Interviewer: The binder covers a surface of helices and neighbouring loops on a DNA-binding response regulator of the OmpR family, from Catenuloplanes, possibly just one domain of it.

The target sequence is: MRQTTMPYLTSAFIVPATLPEPAPADPSDAPCVLVADDDEDVRALIEFTLEAAGYRVLTTGDGLSALSLAVQHRPQLILLDVVMPGMNGLDICYELRAKPRTTDIPVLMLSGRDAADDIDLGMTLGANYYMTKPFRPQELVNRVQRLLSMP

The starting binder is: SLENLTEEQKKEQLDRIEIIKEFFDEQLEAAEARLKELEENGEDAEAQRAFVENYKKRAAILKEIFERRAERVRAQ

The two are predicted to dock like this:
């Protein structure tokens, strides 16, 4: 059964008519999305948008923390900014694929550049999809919903 | 980052901030319409009312964040 605290409320008025199948009613069972982006405004936007759509969200602005959180929490999806200080998103994507515990977690790359090379490299390193920044919040919700609905 | 933007980049950033703010307004409006529908039909509206109250507060915070971002863009 769906989570009772946030089932279809946000889906009924901010998402497409097709909804992901709901998790059991325990709020801790909501699908978890990890967001790694060093822009605090973008992080806040993504967190609010996805939480309103019924997801549990973890955020970080730091690539090493993103790897640690991914291993610790094993999220159902990782949104990963390409450009971050220290360990950038491409390096993180490679590391996620190299670890058995995280190798199967879908990765959506967020690119703030109109750069085919970064997109191609991310896909080669094992990213599943990409989205250019800036993005419309509805496009984000639709993409996440689709990725999490895949077997 | 926001620094050293061309005039075209400034316009693009400001337009995108408006799209984000409009999205929050549209979602809140839809959520309020759903609440009114439940209340008029005599249906249980407790969960929807709580959602609208929380959404309104959080959307207002984000709109303030992005308005400050717009001011930084304009000051470039």

What does that surface offer?

Designer: The target has a nonpolar patch around L45, F48 and P137, with acidic D39 and D41 along one edge and a loop carrying P134 and R136 along another. The binder lays two helices across it. Every structure and binding effect here is a computed prediction, with no experimental measurement behind it.

Interviewer: Take F66K, in the binder's second helix. Is predicted binding stronger or weaker?

Designer: Much weaker. In the starting design, F66 rests against the target's D41 and L45, while the lysine variant cannot be placed reliably. Despite the acid nearby, a charge is probably a poor substitute for a ring covering leucine.

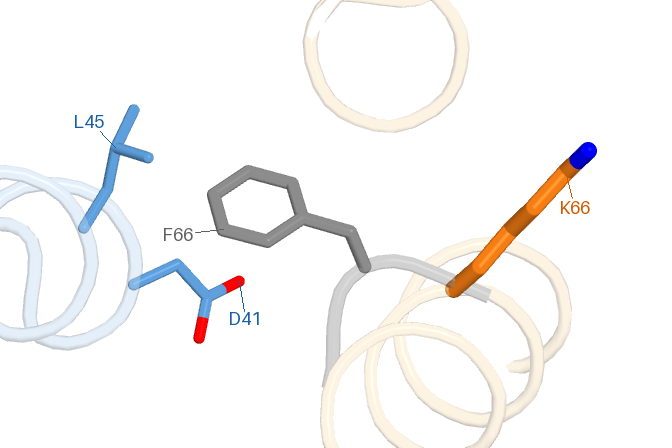
F66K laid onto the earlier pose near target D41 and L45, with the old side chain gray, the new one orange and target residues blue. Each close-up shows one of several predicted models, with close polar atoms joined by dashes; some don't hold up in repeat predictions, and the text doesn't count them.

Interviewer: Is F66R, at the same position, favourable or unfavourable?

Designer: Strongly unfavourable in the prediction, and again no dependable pose emerges. Arginine could in principle pair with target D41, but both basic replacements fare badly, suggesting that this position prefers a nonpolar side chain.

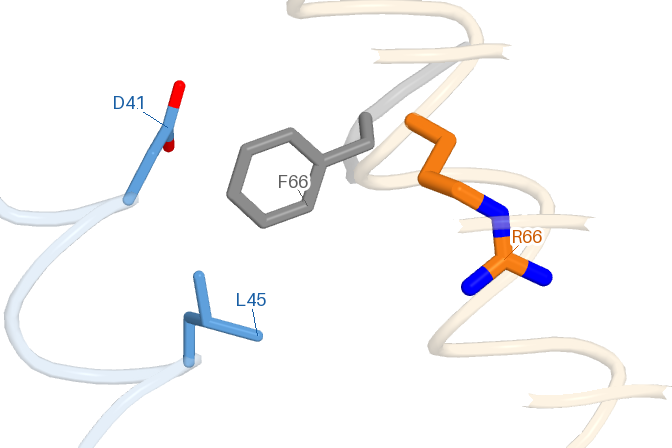
F66R laid onto the earlier pose, with target D41 and L45.

Interviewer: Might A59Y, also in the second helix, be expected to bind more poorly?

Designer: No, it should bind better, and it becomes the parent, the design that further mutations build on. Tyrosine meets target F48, as alanine did, with more surface to offer. The binder also shifts: its F24 reaches target T49 and P137, and its F51 reaches target I14, while its F66 leaves target D41. The gain may come from the ring or from this resettling.

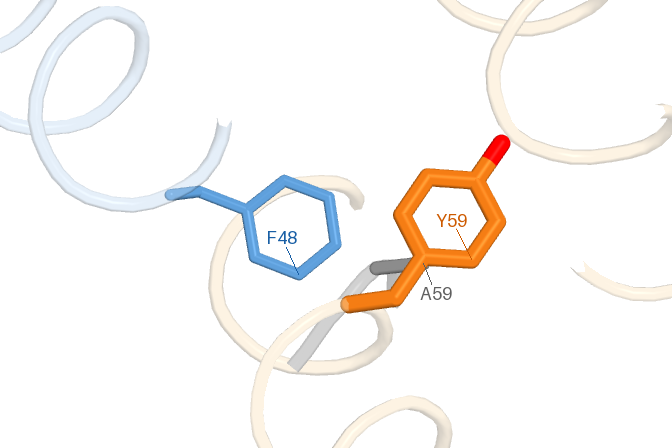
A59Y beside target F48.

Interviewer: Is L62F, further along that helix, predicted to bind more strongly?

Designer: No, it appears to bind far more weakly. The parent's leucine nestles among target A44, L45 and F48, and phenylalanine leaves the pose uncertain. Both are nonpolar, so I suspect the larger, rigid ring doesn't fit.

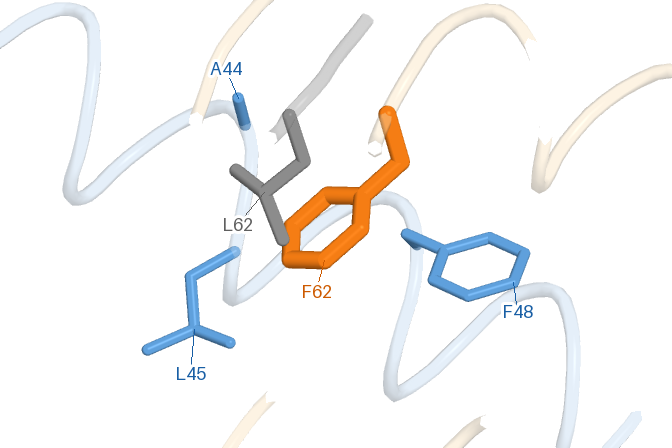
L62F with target A44, L45 and F48.

Interviewer: Combine I19D in the first helix with Y59A in the second. Stronger or weaker?

Designer: Predicted to be much stronger, and this is the new parent. Binder I19 only grazed target R136, whereas aspartate lies against it and forms a salt bridge. The restored A59 still touches target F48. In the shifted pose, binder Q13 meets target P134 and binder R16 meets target F135, though R16 also nears the like charge of target R136. Binder F24 gives up target T49 and P137. Since this design differs from the start only by I19D, the aspartate accounts for the advance over the start, plausibly through charge pairing.

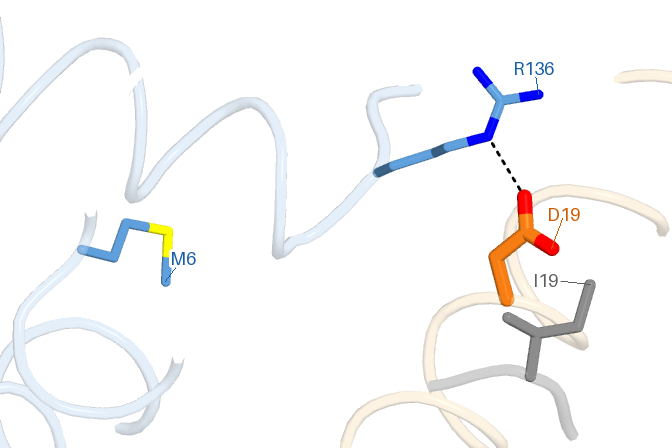
I19D with target M6 and R136.

Interviewer: How would you class I65R in the second helix: favourable or unfavourable?

Designer: Neither; it looks neutral in the prediction, so the parent stays. Isoleucine leans on target D41, while arginine makes a salt bridge to it and a hydrogen bond to the backbone of target E40. However, the pose moves and binder L62 loses target L45. The polar gains may simply offset lost packing.

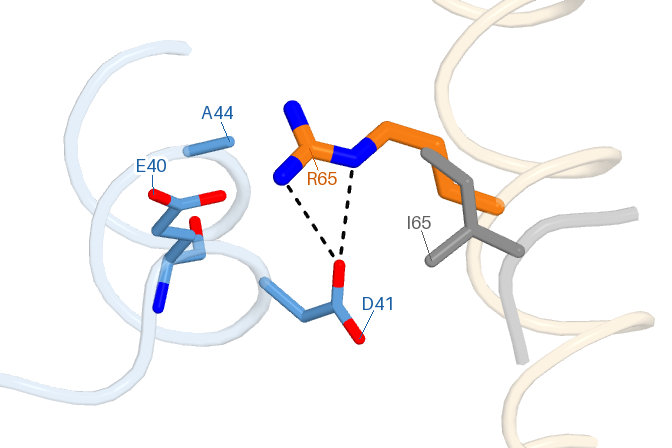
I65R with target E40, D41 and A44.

Interviewer: Might D19P, in the first helix, bind more poorly?

Designer: Yes, far poorer binding is expected. The salt bridge to target R136 disappears, and proline hardly reaches that residue. Binder R16 exchanges its contact with target R136 for a salt bridge to target E139, and binder Q13 leaves target P134. Proline also lacks the backbone hydrogen that helices use, so distortion may add to the cost.

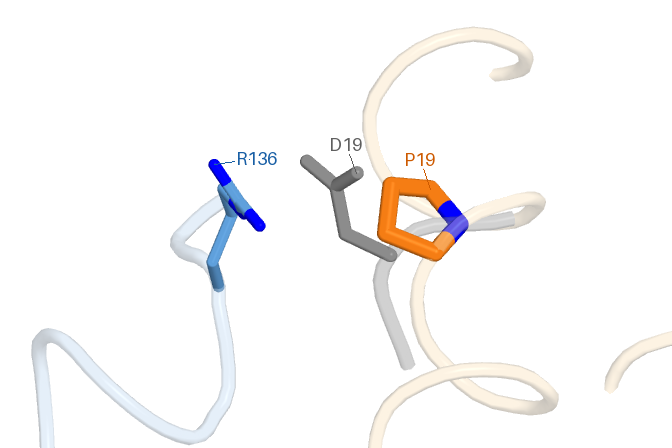
D19P beside target R136.

Interviewer: Is D19Q together with R69N, one in each helix, predicted to bind more strongly?

Designer: No, it appears far weaker, with no trustworthy pose. In the parent, D19 pairs with target R136, and R69 with target D39 and D41. Neutral amides cannot make those salt bridges, which may explain the drop, but I can't divide it between the mutations.

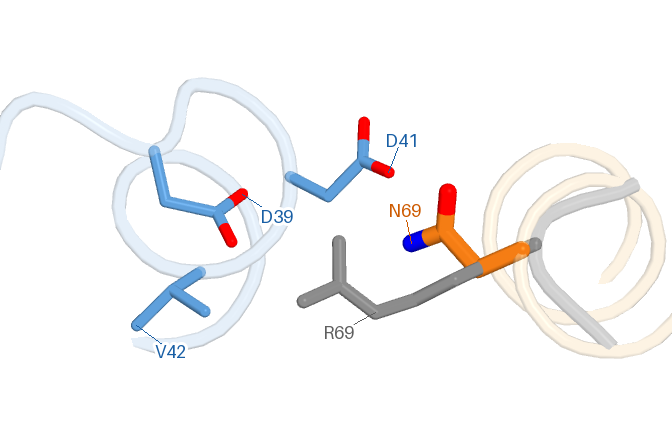
R69N laid onto the earlier pose, with target D39, D41 and V42.

Interviewer: For Q13E, early in the binder's first helix, is the word stronger or weaker?

Designer: Neither; predicted binding is about equal. Glutamate keeps glutamine's contact with target P134 and adds a salt bridge to target R113, which binder Q9 now touches too. A charge pair at the rim may earn little because water competes for it. The parent is unchanged.

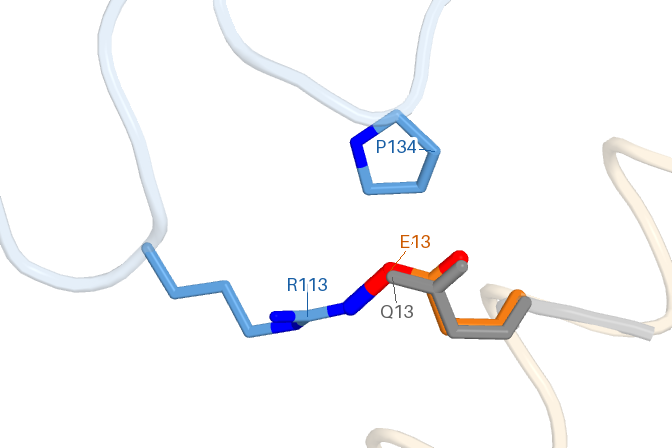
Q13E with target R113 and P134.

Interviewer: Are F23S in the first helix and F51I and R58I in the second favourable or unfavourable together?

Designer: Very unfavourable, by prediction. The binder adopts a different pose. Its F23 covered target P137 and Q138, whereas serine hydrogen-bonds to target R136. Its F51 touched target A52, but isoleucine finds no lasting partner. Its I58 keeps target F48 and reaches P137, without arginine's salt bridge to target E51. Losing rings and a charge together probably undermines the original fit, though no mutation is isolated.

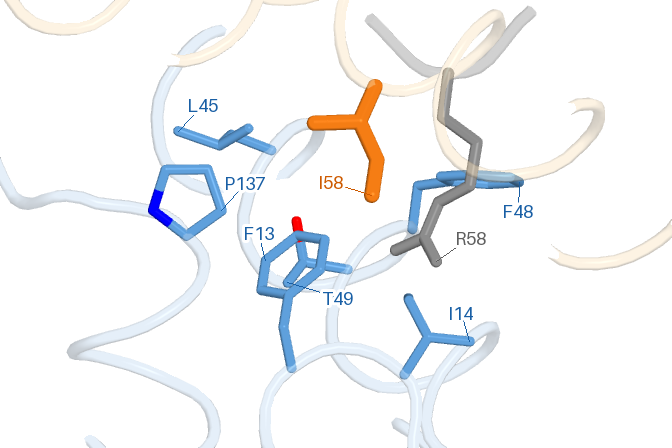
R58I, with the old binder laid onto the new pose, near target L45, F48, T49 and P137.

Interviewer: Would you expect poorer binding from F24I in the first helix with R72K in the second?

Designer: Yes, poorer binding is expected. Binder F24 spans target L45 and F48, while isoleucine keeps only F48. Lysine doesn't maintain the salt bridge that R72 made with target D41. As the pose shifts, binder Y55 loses target A52 and binder F23 loses target Q138, though binder Q27 and Q48 gain target A52 and F13, respectively. Either mutation, or the rearrangement, could be responsible.

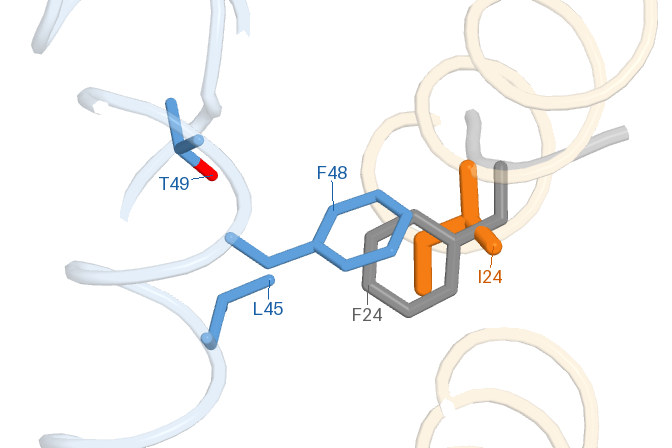
F24I with target L45, F48 and T49.

Interviewer: Is E12D with R34K, both in the binder's first helix, predicted to bind more strongly?

Designer: No, it appears to bind much more weakly. Position 12 trades contact with target P134 for a salt bridge to target R113. Arginine 34 had no steady partner, and lysine just brushes target E21. The pose moves, and binder R16 loses target F135. Both mutations conserve charge, and these contacts don't readily explain so large a drop.

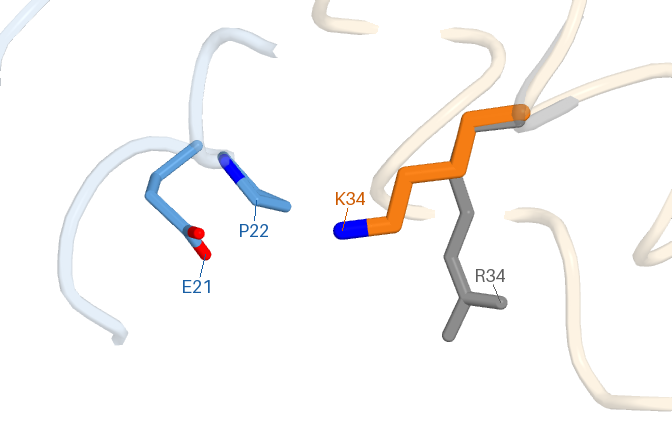
R34K, with the old binder laid onto the new pose, near target E21 and P22.

Interviewer: Take R16W, K21F and F23Y, all in the first helix. Stronger or weaker?

Designer: Stronger in the prediction, and all three pass into the new parent. R16 lay along target P134, F135 and R136, close to a like charge. Tryptophan keeps P134, reaches target L45 and hydrogen-bonds to the backbone of F135. Binder position 21 has no steady target contact before or after, and Y23 covers target P137 and Q138 as phenylalanine did. With the shift, binder Q13 leaves target P134, and binder D19 keeps its salt bridge with less packing. Relieving repulsion while adding nonpolar contact at 16 is a plausible explanation, but the credit belongs to the set.

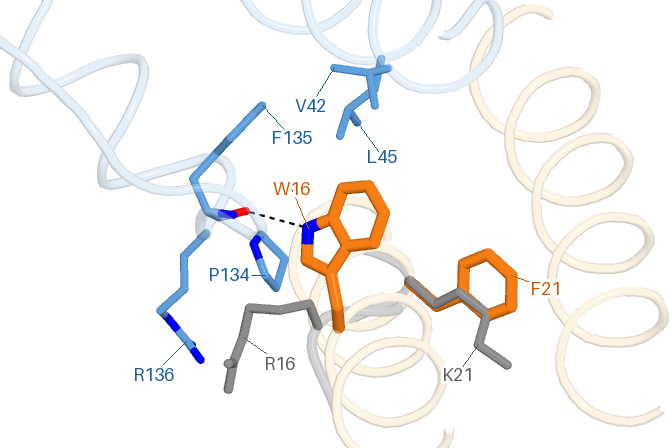
R16W and K21F, with target L45, P134, F135 and R136.

Interviewer: Is the combination of E12L, F24L and F66L, spanning both helices, favourable or unfavourable?

Designer: Neither; the predicted effect looks neutral, and the parent stays. Binder L12 keeps target P134 and adds R113. Binder L24 holds target F48 but loses L45, and binder L66 also loses L45 and scarcely touches target D41. Leucine's acceptability at 66 in this combination fits a preference for nonpolar character over charge. Perhaps binder W16 now covers enough of target L45 to compensate.

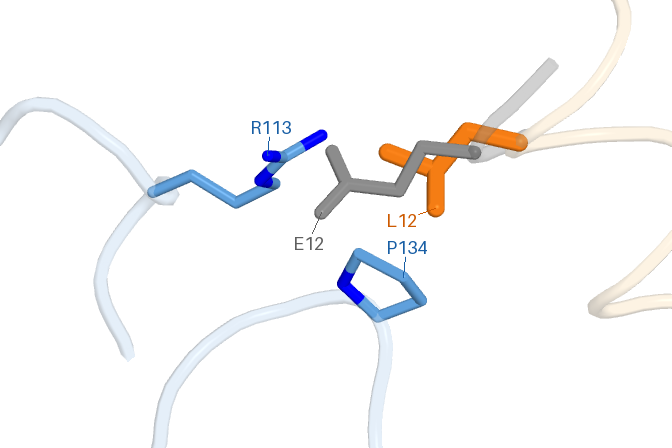
E12L with target R113 and P134.

Interviewer: Might D19I with F24P, both in the first helix, bind more poorly?

Designer: No, predicted binding is similar, and neither is kept. Isoleucine rests against target R136 without a salt bridge, and proline retains target F48 but not L45. The pose adjusts, bringing binder Y23 onto target F48 and taking binder I20 off target P137. So the charge at 19 is dispensable in this combination, possibly because other packing compensates. The contacts don't explain why a helical proline is tolerated here.

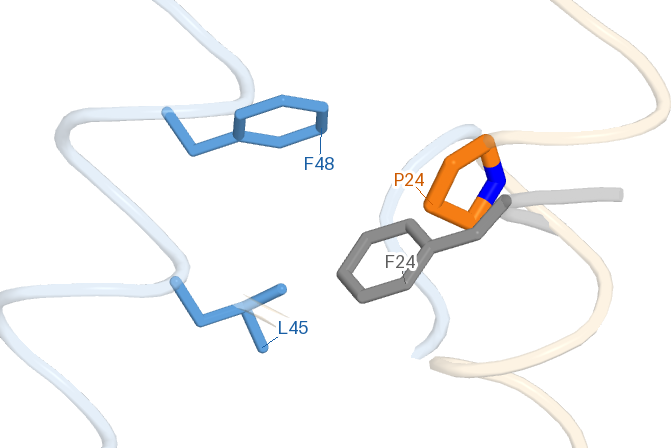
F24P with target L45 and F48.

Interviewer: Is F24Q in the first helix with R72E in the second predicted to bind more strongly?

Designer: No, it appears comparable, so the parent stands. Glutamine touches target F48 but not L45, glutamate gives up the salt bridge to target D41, and binder I20 loses target P137. This parent seems to depend little on F24 or R72, which cautions against blaming those same lost contacts for the F24I and R72K result.

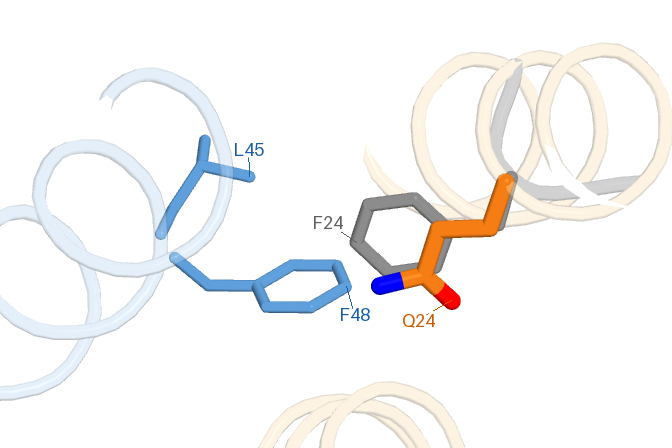
F24Q with target L45 and F48.

Interviewer: And E8D with W16V, both in the first helix: stronger or weaker?

Designer: Neither; they are predicted to be about equal to the parent, which stays. Binder E8 only skimmed target R113, and aspartate has no steady contact. Valine lacks tryptophan's reach to target L45 and its hydrogen bond to F135, but touches target P134 and R136. Binder Q13 and D19 regain their packing against P134 and R136, respectively. Being uncharged and nonpolar at 16 may matter more than being large.

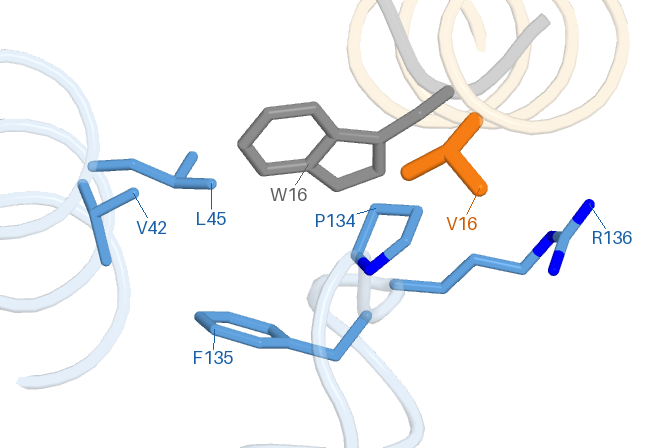
W16V with target L45, P134, F135 and R136.

Interviewer: Which design comes out best overall?

Designer: The one carrying R16W, I19D, K21F and F23Y. It is predicted to bind far better than the start, with a confidently modelled interface.

Its sequence is: SLENLTEEQKKEQLDWIEDIFEYFDEQLEAAEARLKELEENGEDAEAQRAFVENYKKRAAILKEIFERRAERVRAQ

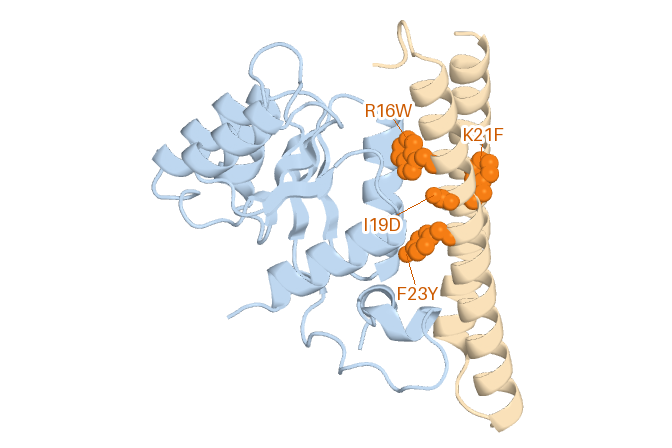
The whole final complex, with the target pale blue, the binder pale orange and side chains that differ from the start as orange spheres.

Interviewer: So what does this target want from a binder?

Designer: The predictions favour a nonpolar centre over target L45, F48 and P137, supplied by binder I20, an aromatic at 23, Y55, L62 and a nonpolar residue at 66. Beside the target's P134 to R136 loop, they favour an uncharged, nonpolar residue at binder position 16 and aspartate at 19, although isoleucine serves in one combination. The best design also keeps binder R58 against target E51 and binder R69 against target D39 and D41, but neither is tested alone. Binder positions 24 and 72 look flexible in that background.

The predictions argue against a basic residue at 66, phenylalanine at 62, proline at 19, and removing several rings or salt bridges at once. Extra salt bridges from binder positions 13 and 65 bring no clear predicted gain.